The starting design is a 66-residue minibinder that lays its third strand along an edge strand of LptA, a lipopolysaccharide export protein from Betaproteobacteria.

Target: MMLRHFFLYCLIALFVTPAWAEKADKDKPIEIEADTVTVNDAKKISVYTGNVIVTQGTLLIKADKLVVREDESGFQHSSSYGNPTTFKQKREGKDEYMEGSAQRIEYDGRMDKVQLYSKAWVKRANDIVHGDYIMYDANAEYSEVIGGGSKSATPATPTGRVKAIIQPKSKPAQDNQ

Starting binder: QIEFTFKKNLKVLLKLLKRFMKRVIKNRKDDDDDDSYYFTYDDDGDFYLTIYYDKKKPRFTIRFQV

The two are predicted to dock like this:
């Protein structure tokens, strides 16, 4: 009874254009779960340890340890660590997820750049690349992959060879915001 | 476009977080039968901070609203 009436009410609400369309992740709350949290506010550092889970909208980060710090210019940097540490995020305005995995992932808040170190991979839709080092520049929607070759102690591929996927997507439609 | 918005308030958020972490740690041993502690701060609509601590796990959940 209640479920049938709920369906009727939902149909009426749909004529009013639902407000459930997702906004950009940057406007959503940031939530961090951890077993332990330590803070040094003099150094502008917080450390989260033990099954760390970070969410913000569609962004999901999993790690054993997360270090969040502010540099002297006021920009945030974060470092996540794990075997592996991972992230996943849906791109705003696109029906597409991006995922990444590594032993260490660095986020640079000044450049809006992500760097993945050791046994790294990044997956976009059905495409996946592996490397010892992967960089993704979110502003340019540009990625770069570097294999360790014979020099790497932890090669991401059996041969250590590099695969590079460069998908330029730039449209000057974004103003300076 | 992806933009990380933490930078504008991070200093303030860390000071608040440190202060409330100390309070939560100090109050772990109260005689209350509650299984958790929580604290919420709302700075007149500008941001919102919640610290939740589950005594049984134990585990922290920290939420920042921008």
């Amino acid at each position: 009874m209640m479920l049938r009436h709920f369906f009727l009410y939902c149909l009426i609400a749909l004529f009013v254009t639902p407000a459930w369309a997702e906004k950009a992740d940057k406007d959503k709350p940031i939530e961090i779960e951890a077993d332990t949290v330590t803070v040094n506010d003099a150094k502008k550092i917080s450390v989260y340890t033990g099954n760390v889970i970070v969410t913000q909208g569609t962004l999901l980060i999993k790690a054993d340890k997360l270090v969040v710090r502010e540099d002297e210019s006021g920009f945030q940097h974060s470092s996540s660590y794990g075997n592996p540490t991972t992230f996943k995020q849906k791109r705003e305005g696109k029906d597409e997820y991006m995922e990444g995995s590594a032993q260490r992932i660095e986020y640079d808040g000044r450049m809006d750049k992500v760097q993945l170190y050791s046994k790294a991979w990044v997956k976009r839709a059905n495409d996946i690349v592996h490397g010892d080092y992967i960089m993704y520049d979110a502003n340019a929607e540009y990625s770069e992959v570097i294999g360790g070759g014979s020099k790497s102690a932890t090669p991401a591929t059996p041969t250590g060879r590099v695969k590079a996927i460069i998908q330029p997507k730039s449209k000057p439609a974004q103003d300076n915001q | 476009q992806i933009e990380f918005t933490f930078k504008k308030n991070l200093k303030v958020l860390l000071k608040l977080l440190k202060r409330f972490m100390k309070r939560v740690i100090k109050n772990r041993k109260d005689d209350d039968d509650d299984d958790s502690y929580y604290f919420t701060y709302d700075d007149d609509g500008d941001f919102y901070l919640t610290i939740y601590y589950d005594k049984k796990k134990p585990r922290f959940t920290i939420r920042f609203q921008v």

All structures and binding outcomes here are computed, not measured. Binder residues F60, I62 and F64 form backbone hydrogen bonds with the target's A34, I32 and I30. The binder's first helix covers target residues V37 and V39, and its N-terminal loop lies by the target's K26 and Q76.

Problem: In the first trial, does the K7I, L13Y, M21L variant bind more or less avidly than the starting design?

Solution: Far less avidly, the prediction says. Binder M21 rests on the target's V37, whereas K7 and L13 have little or no contact. The variant finds no reliable placement, and these sparse contacts do not explain why.

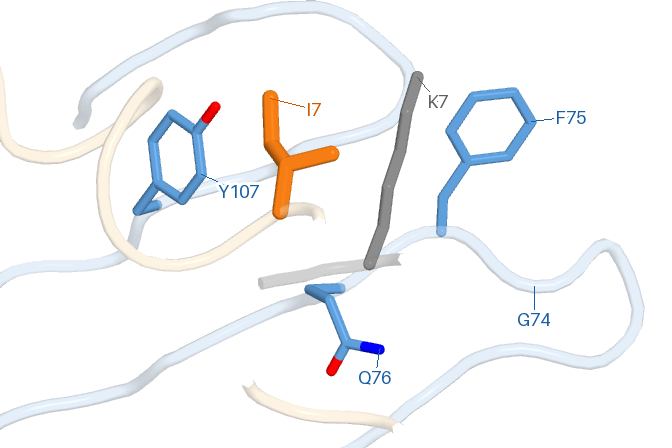
K7I near target G74, F75 and Q76, with the old side chain gray, the new one orange and target residues blue. In every panel, a dashed line is a polar contact in that particular model; the description keeps to bonds found in a majority of the models.

Problem: Evaluate how E3Y, F4T and T5Q affect the starting design.

Solution: The variant probably underperforms it by a wide margin. Binder E3 and T5 lie against the target's K26, and F4 grazes its Q76 and Y107. With all three replaced, no dependable complex emerges, and the blame cannot be divided.

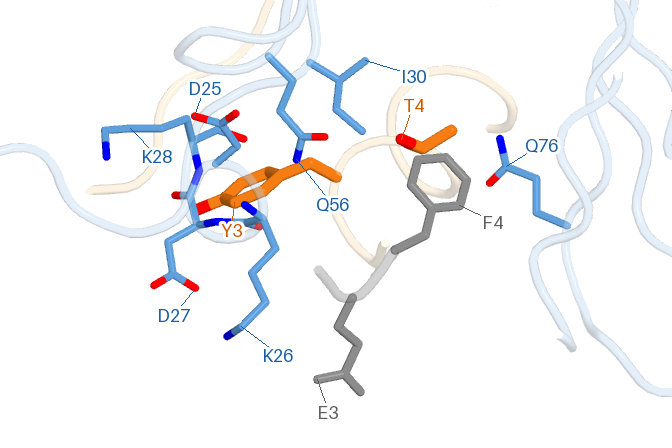
E3Y and F4T near target K26, I30 and Q56.

Problem: Are I2V and R63W expected to enhance or reduce affinity?

Solution: They are expected to reduce it sharply. Binder I2 is only loosely engaged, while R63, on the pairing strand, leans on the target's P29. Tryptophan may be awkward there, but the variant's position is too uncertain to tell.

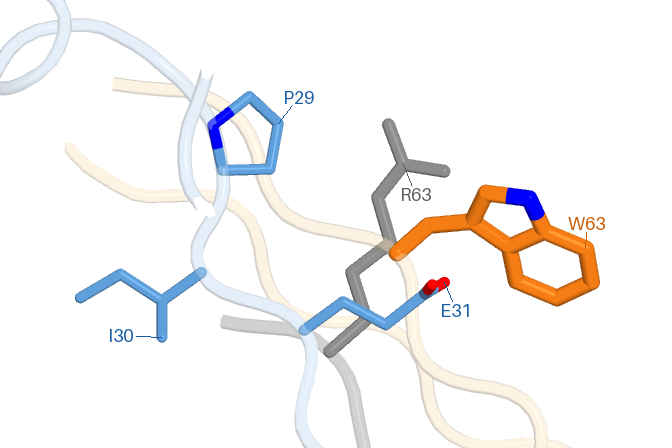
R63W beside target P29, I30 and E31.

Problem: Does I2N alone make the starting design bind more or less avidly?

Solution: Much less avidly, as modelled, with no convincing binding mode. Binder I2 only brushes the target's Q89, D112 and A138, so its contacts hardly account for the loss. Perhaps this loop needs its nonpolar character at this stage.

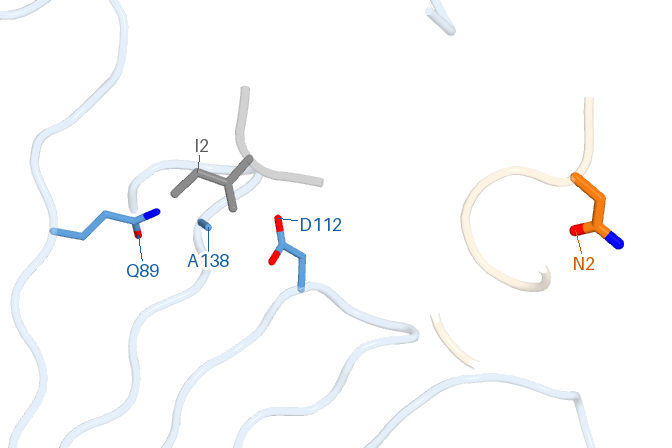
I2N near target Q89, D112 and A138.

Problem: Evaluate F6E against the starting design.

Solution: It probably outperforms it, and becomes the best design so far. The binder's phenylalanine lies against the target's I30 and Q76; the glutamate meets the target's C10 instead. The binder shifts, and its L14 reaches the target's D41. No salt bridge appears for E6, so the benefit may come from the repositioning.

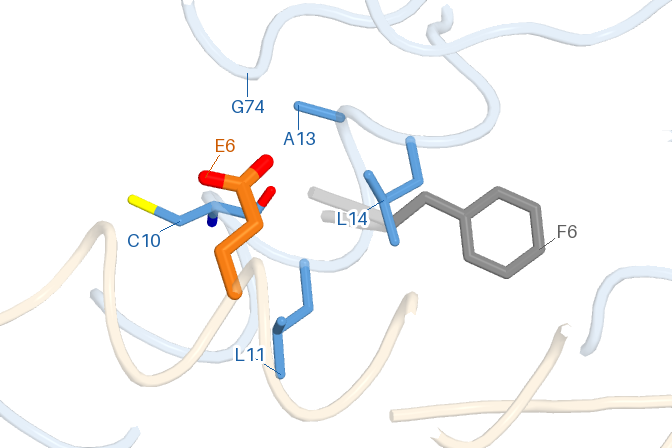
F6E near target C10, L11 and L14.

Problem: Is I62Y expected to enhance or reduce affinity?

Solution: It is expected to reduce it greatly. Binder I62 pairs with the target's I32 backbone and sets its side chain against the target's Y48. The tyrosine variant has no credible docking, which suggests that this spot suits a compact, nonpolar side chain.

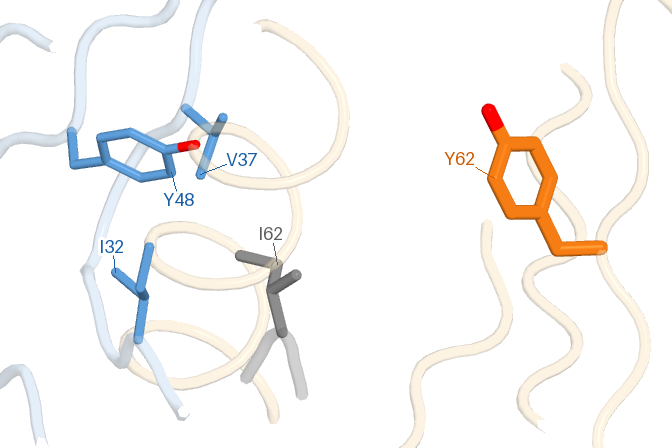
I62Y among target I32, V37 and Y48.

Problem: Does the K7M, L13G, F64Q variant bind more or less avidly than the best design so far?

Solution: Far less avidly, by prediction, and it cannot be placed reliably. Binder K7 and L13 offer little contact, but F64 both pairs with and covers the target's I30. Glutamine may suit that nonpolar neighbor poorly, and glycine may loosen the helix.

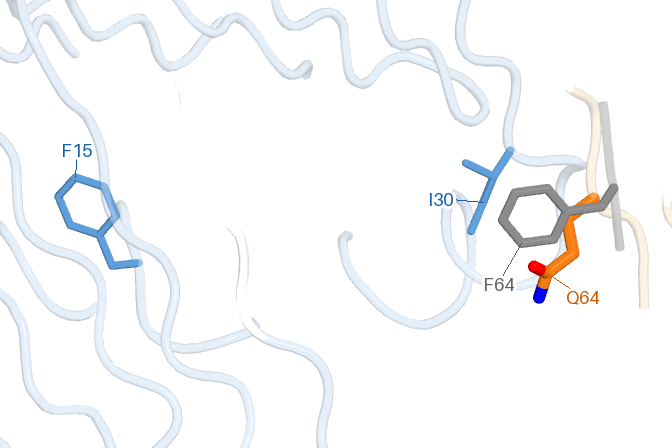
F64Q near target F15 and I30.

Problem: Evaluate E3M, K7I and Q65M against the best design so far.

Solution: The variant probably outperforms it, and all three are carried forward. Binder E3 has no lasting contact by now, whereas M3 nestles among the target's F87, M98, V114 and Y136, a nonpolar patch suited to methionine. I7, unlike the loosely held lysine, forms a backbone hydrogen bond to the target's Q76. M65 stays on the target's P29 but loses the bond to its D27.

The binder shifts again: its F4 reaches the target's I61 and L66, while its K18 loses a salt bridge to the target's D41. Better anchoring of the loop plausibly outweighs the losses.

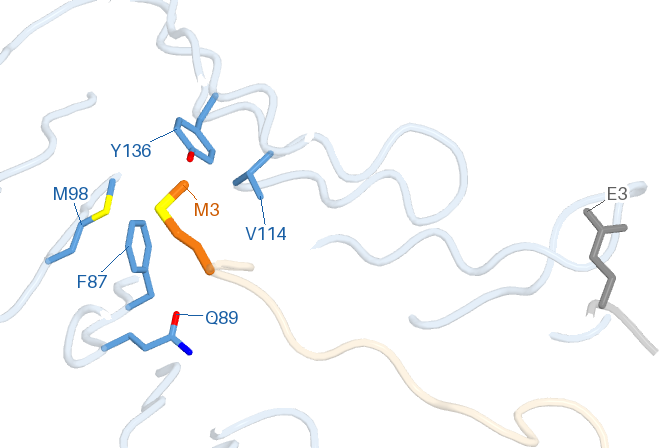
E3M among target F87, M98, V114 and Y136.

Problem: Are M3E, K18R and F60L expected to enhance or reduce affinity?

Solution: They are expected to reduce it heavily, leaving no well-defined complex. M3E returns a charge to a position now facing the nonpolar patch, a plausible cost. However, binder K18 touches the target's D41 and F60 covers its T36 and V37, so those replacements could matter too.

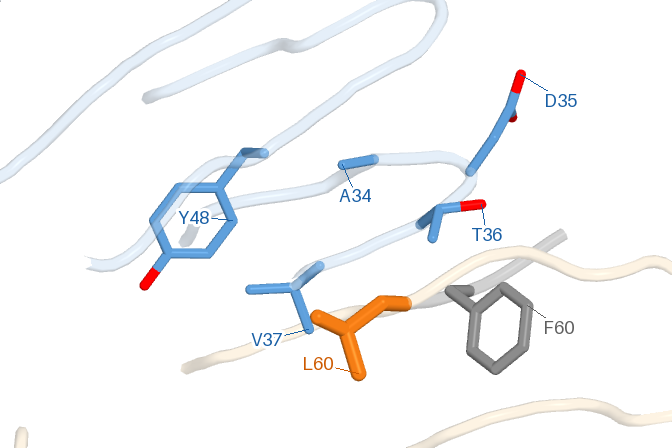
F60L beside target A34, T36 and V37.

Problem: Does the I2F, R59D, V66R variant bind more or less avidly than the best design so far?

Solution: Much less avidly, as computed, with no trustworthy placement. Binder R59 forms salt bridges with the target's E33 and D35 and hydrogen bonds to its G50 and N51 backbone. Aspartate would put a negative charge beside two acids. That makes it a likelier cause than replacing I2, by the target's D112, or the peripheral V66, though it is not tested alone.

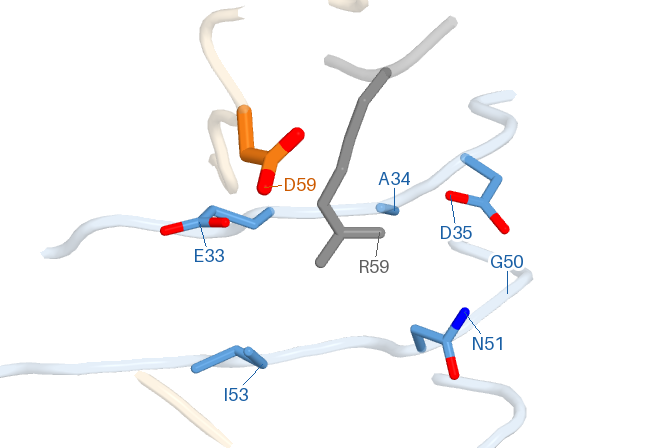
R59D near target E33, D35, G50 and N51.

Problem: Evaluate M3L and I62K against the best design so far.

Solution: The variant probably falls far short and has no clear binding mode. Leucine keeps binder position 3 nonpolar, though it changes the shape. Lysine brings a charge to where I62 meets the target's V37 and Y48, which seems the harsher change.

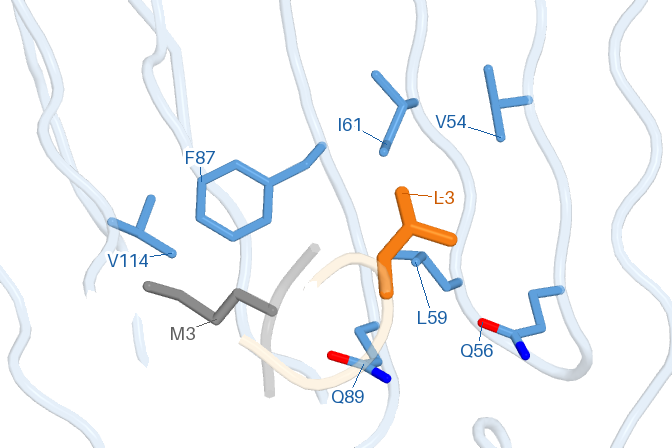
M3L near target I61, F87 and V114.

Problem: Are L10Y, L13Y and R28L expected to enhance or reduce affinity?

Solution: They are expected to enhance it, and all three stay. Binder Y10 keeps leucine's contacts with the target's V68, E70 and Q76, reaches its K44, and adds hydrogen bonds to its S46 and V68. Y13 bonds to the target's Y48, where leucine had no stable partner. Position 28 stays clear of the target. The tyrosines probably help by combining a broad ring with a hydroxyl, although contacts in the binder's loop also rearrange.

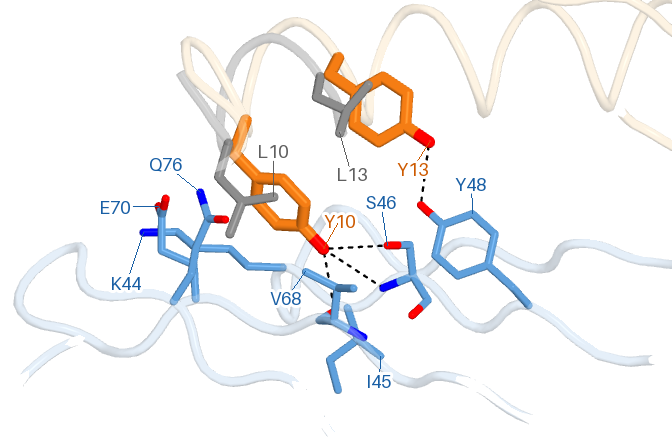
L10Y and L13Y near target K44, S46, Y48 and V68.

Problem: Does the I2S, Y10G, R59F variant bind more or less avidly than the best design so far?

Solution: Far less avidly, in the model, which cannot settle on a complex. Binder I2 now rests on the target's Y107, V114, Y136 and A138, a surface serine would cover poorly. Glycine removes Y10's ring and hydroxyl, and phenylalanine cannot make R59's salt bridges. Any of these could contribute.

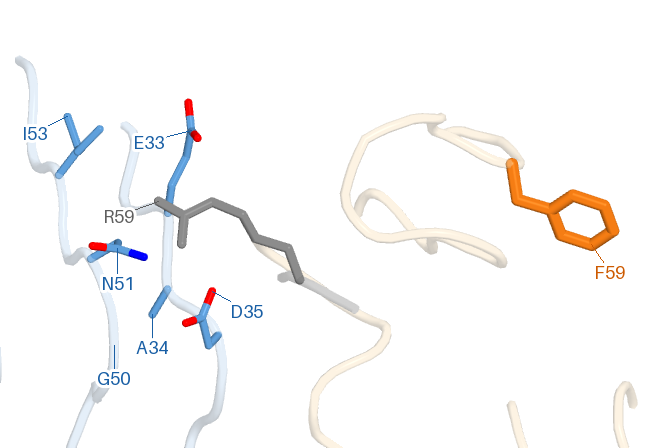
R59F near target E33, D35 and N51.

Problem: Evaluate E6R, L14M and I62Q against the best design so far.

Solution: The variant probably does much worse and lacks a reliable fit. Binder E6, now by the target's Q76, reverses charge, and L14 changes shape against the target's V39, D41 and K44. Glutamine puts a polar group where I62 meets the target's Y48, again hinting that isoleucine suits this position.

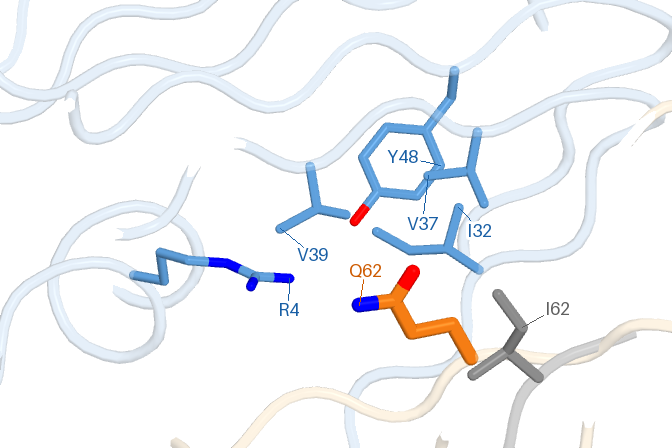
I62Q among target I32, V37 and Y48.

Problem: Are F60Y and F64I expected to enhance or reduce affinity?

Solution: They are expected to enhance it, and both are kept. Binder Y60 preserves the pairing with the target's A34 and the contacts with its T36 and V37. I64 retains the backbone bond to the target's I30 but loses phenylalanine's packing on I30 and I32. The contacts do not explain the gain, though isoleucine generally favors strands.

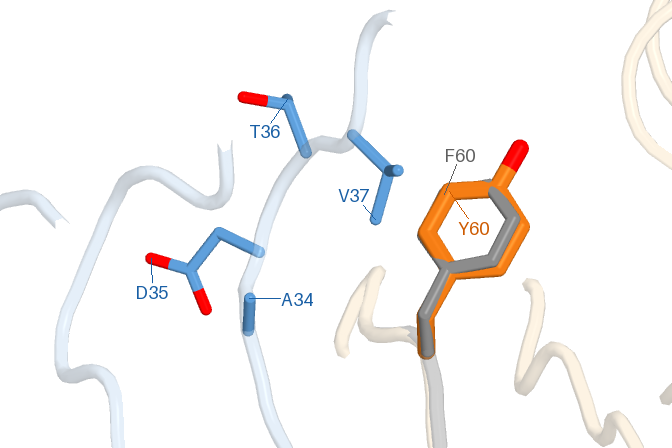
F60Y beside target A34, T36 and V37.

Problem: Does the I2N, T5F, M21L variant bind more or less avidly than the best design so far?

Solution: More avidly, by prediction, and all three are retained. Binder T5 lies by the target's K26 and Q56, whereas F5 reaches its nonpolar I30, V54, L59, I61 and V68. N2 trades contact with the target's D112 for a backbone bond to its K26. L21 adds the target's V39 to V37 and T38, and binder M3 gains backbone bonds to the target's Y107 and D112.

Burying the phenylalanine is a plausible driver. I2N alone fared badly in the starting design, so its effect may depend on its neighbors, or the other replacements may offset it.

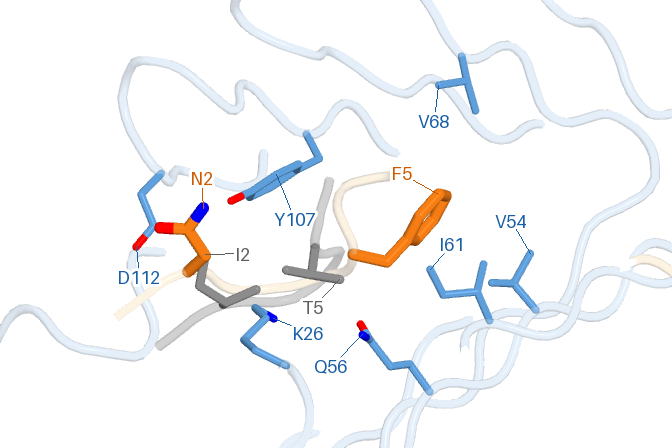
T5F and I2N near target K26, V54, I61 and V68.

This design is the best overall, predicted to bind far better than the start through a confidently modelled interface.

Final binder: QNMFFEIKNYKVYLKLLKRFLKRVIKNLKDDDDDDSYYFTYDDDGDFYLTIYYDKKKPRYTIRIMV

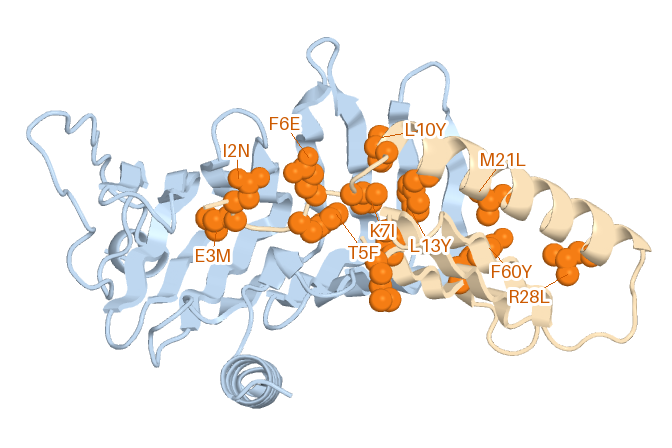
The whole final complex, with the target pale blue, the binder pale orange and side chains that differ from the start as orange spheres.

The predictions favor a binder strand paired with the target's I30, I32 and A34, carrying an aromatic at binder position 60, isoleucine at 62 and a nonpolar residue at 64. They favor arginine at binder position 59, facing the target's E33 and D35. In the binder's loop, M3, F4 and F5 cover the nonpolar surface around the target's I61, F87 and V114. On the helix, tyrosines at 10 and 13 bond to the target's S46 and Y48, leucines at 14, 17 and 21 cover its V37 and V39, and K18 pairs with its D41.

The predictions argue against bulky or polar side chains at binder position 62, losing the positive charge at 59, a charge at 3 and glycine in the helix. Of these, only tyrosine at 62 is tested alone, so the other warnings are tentative.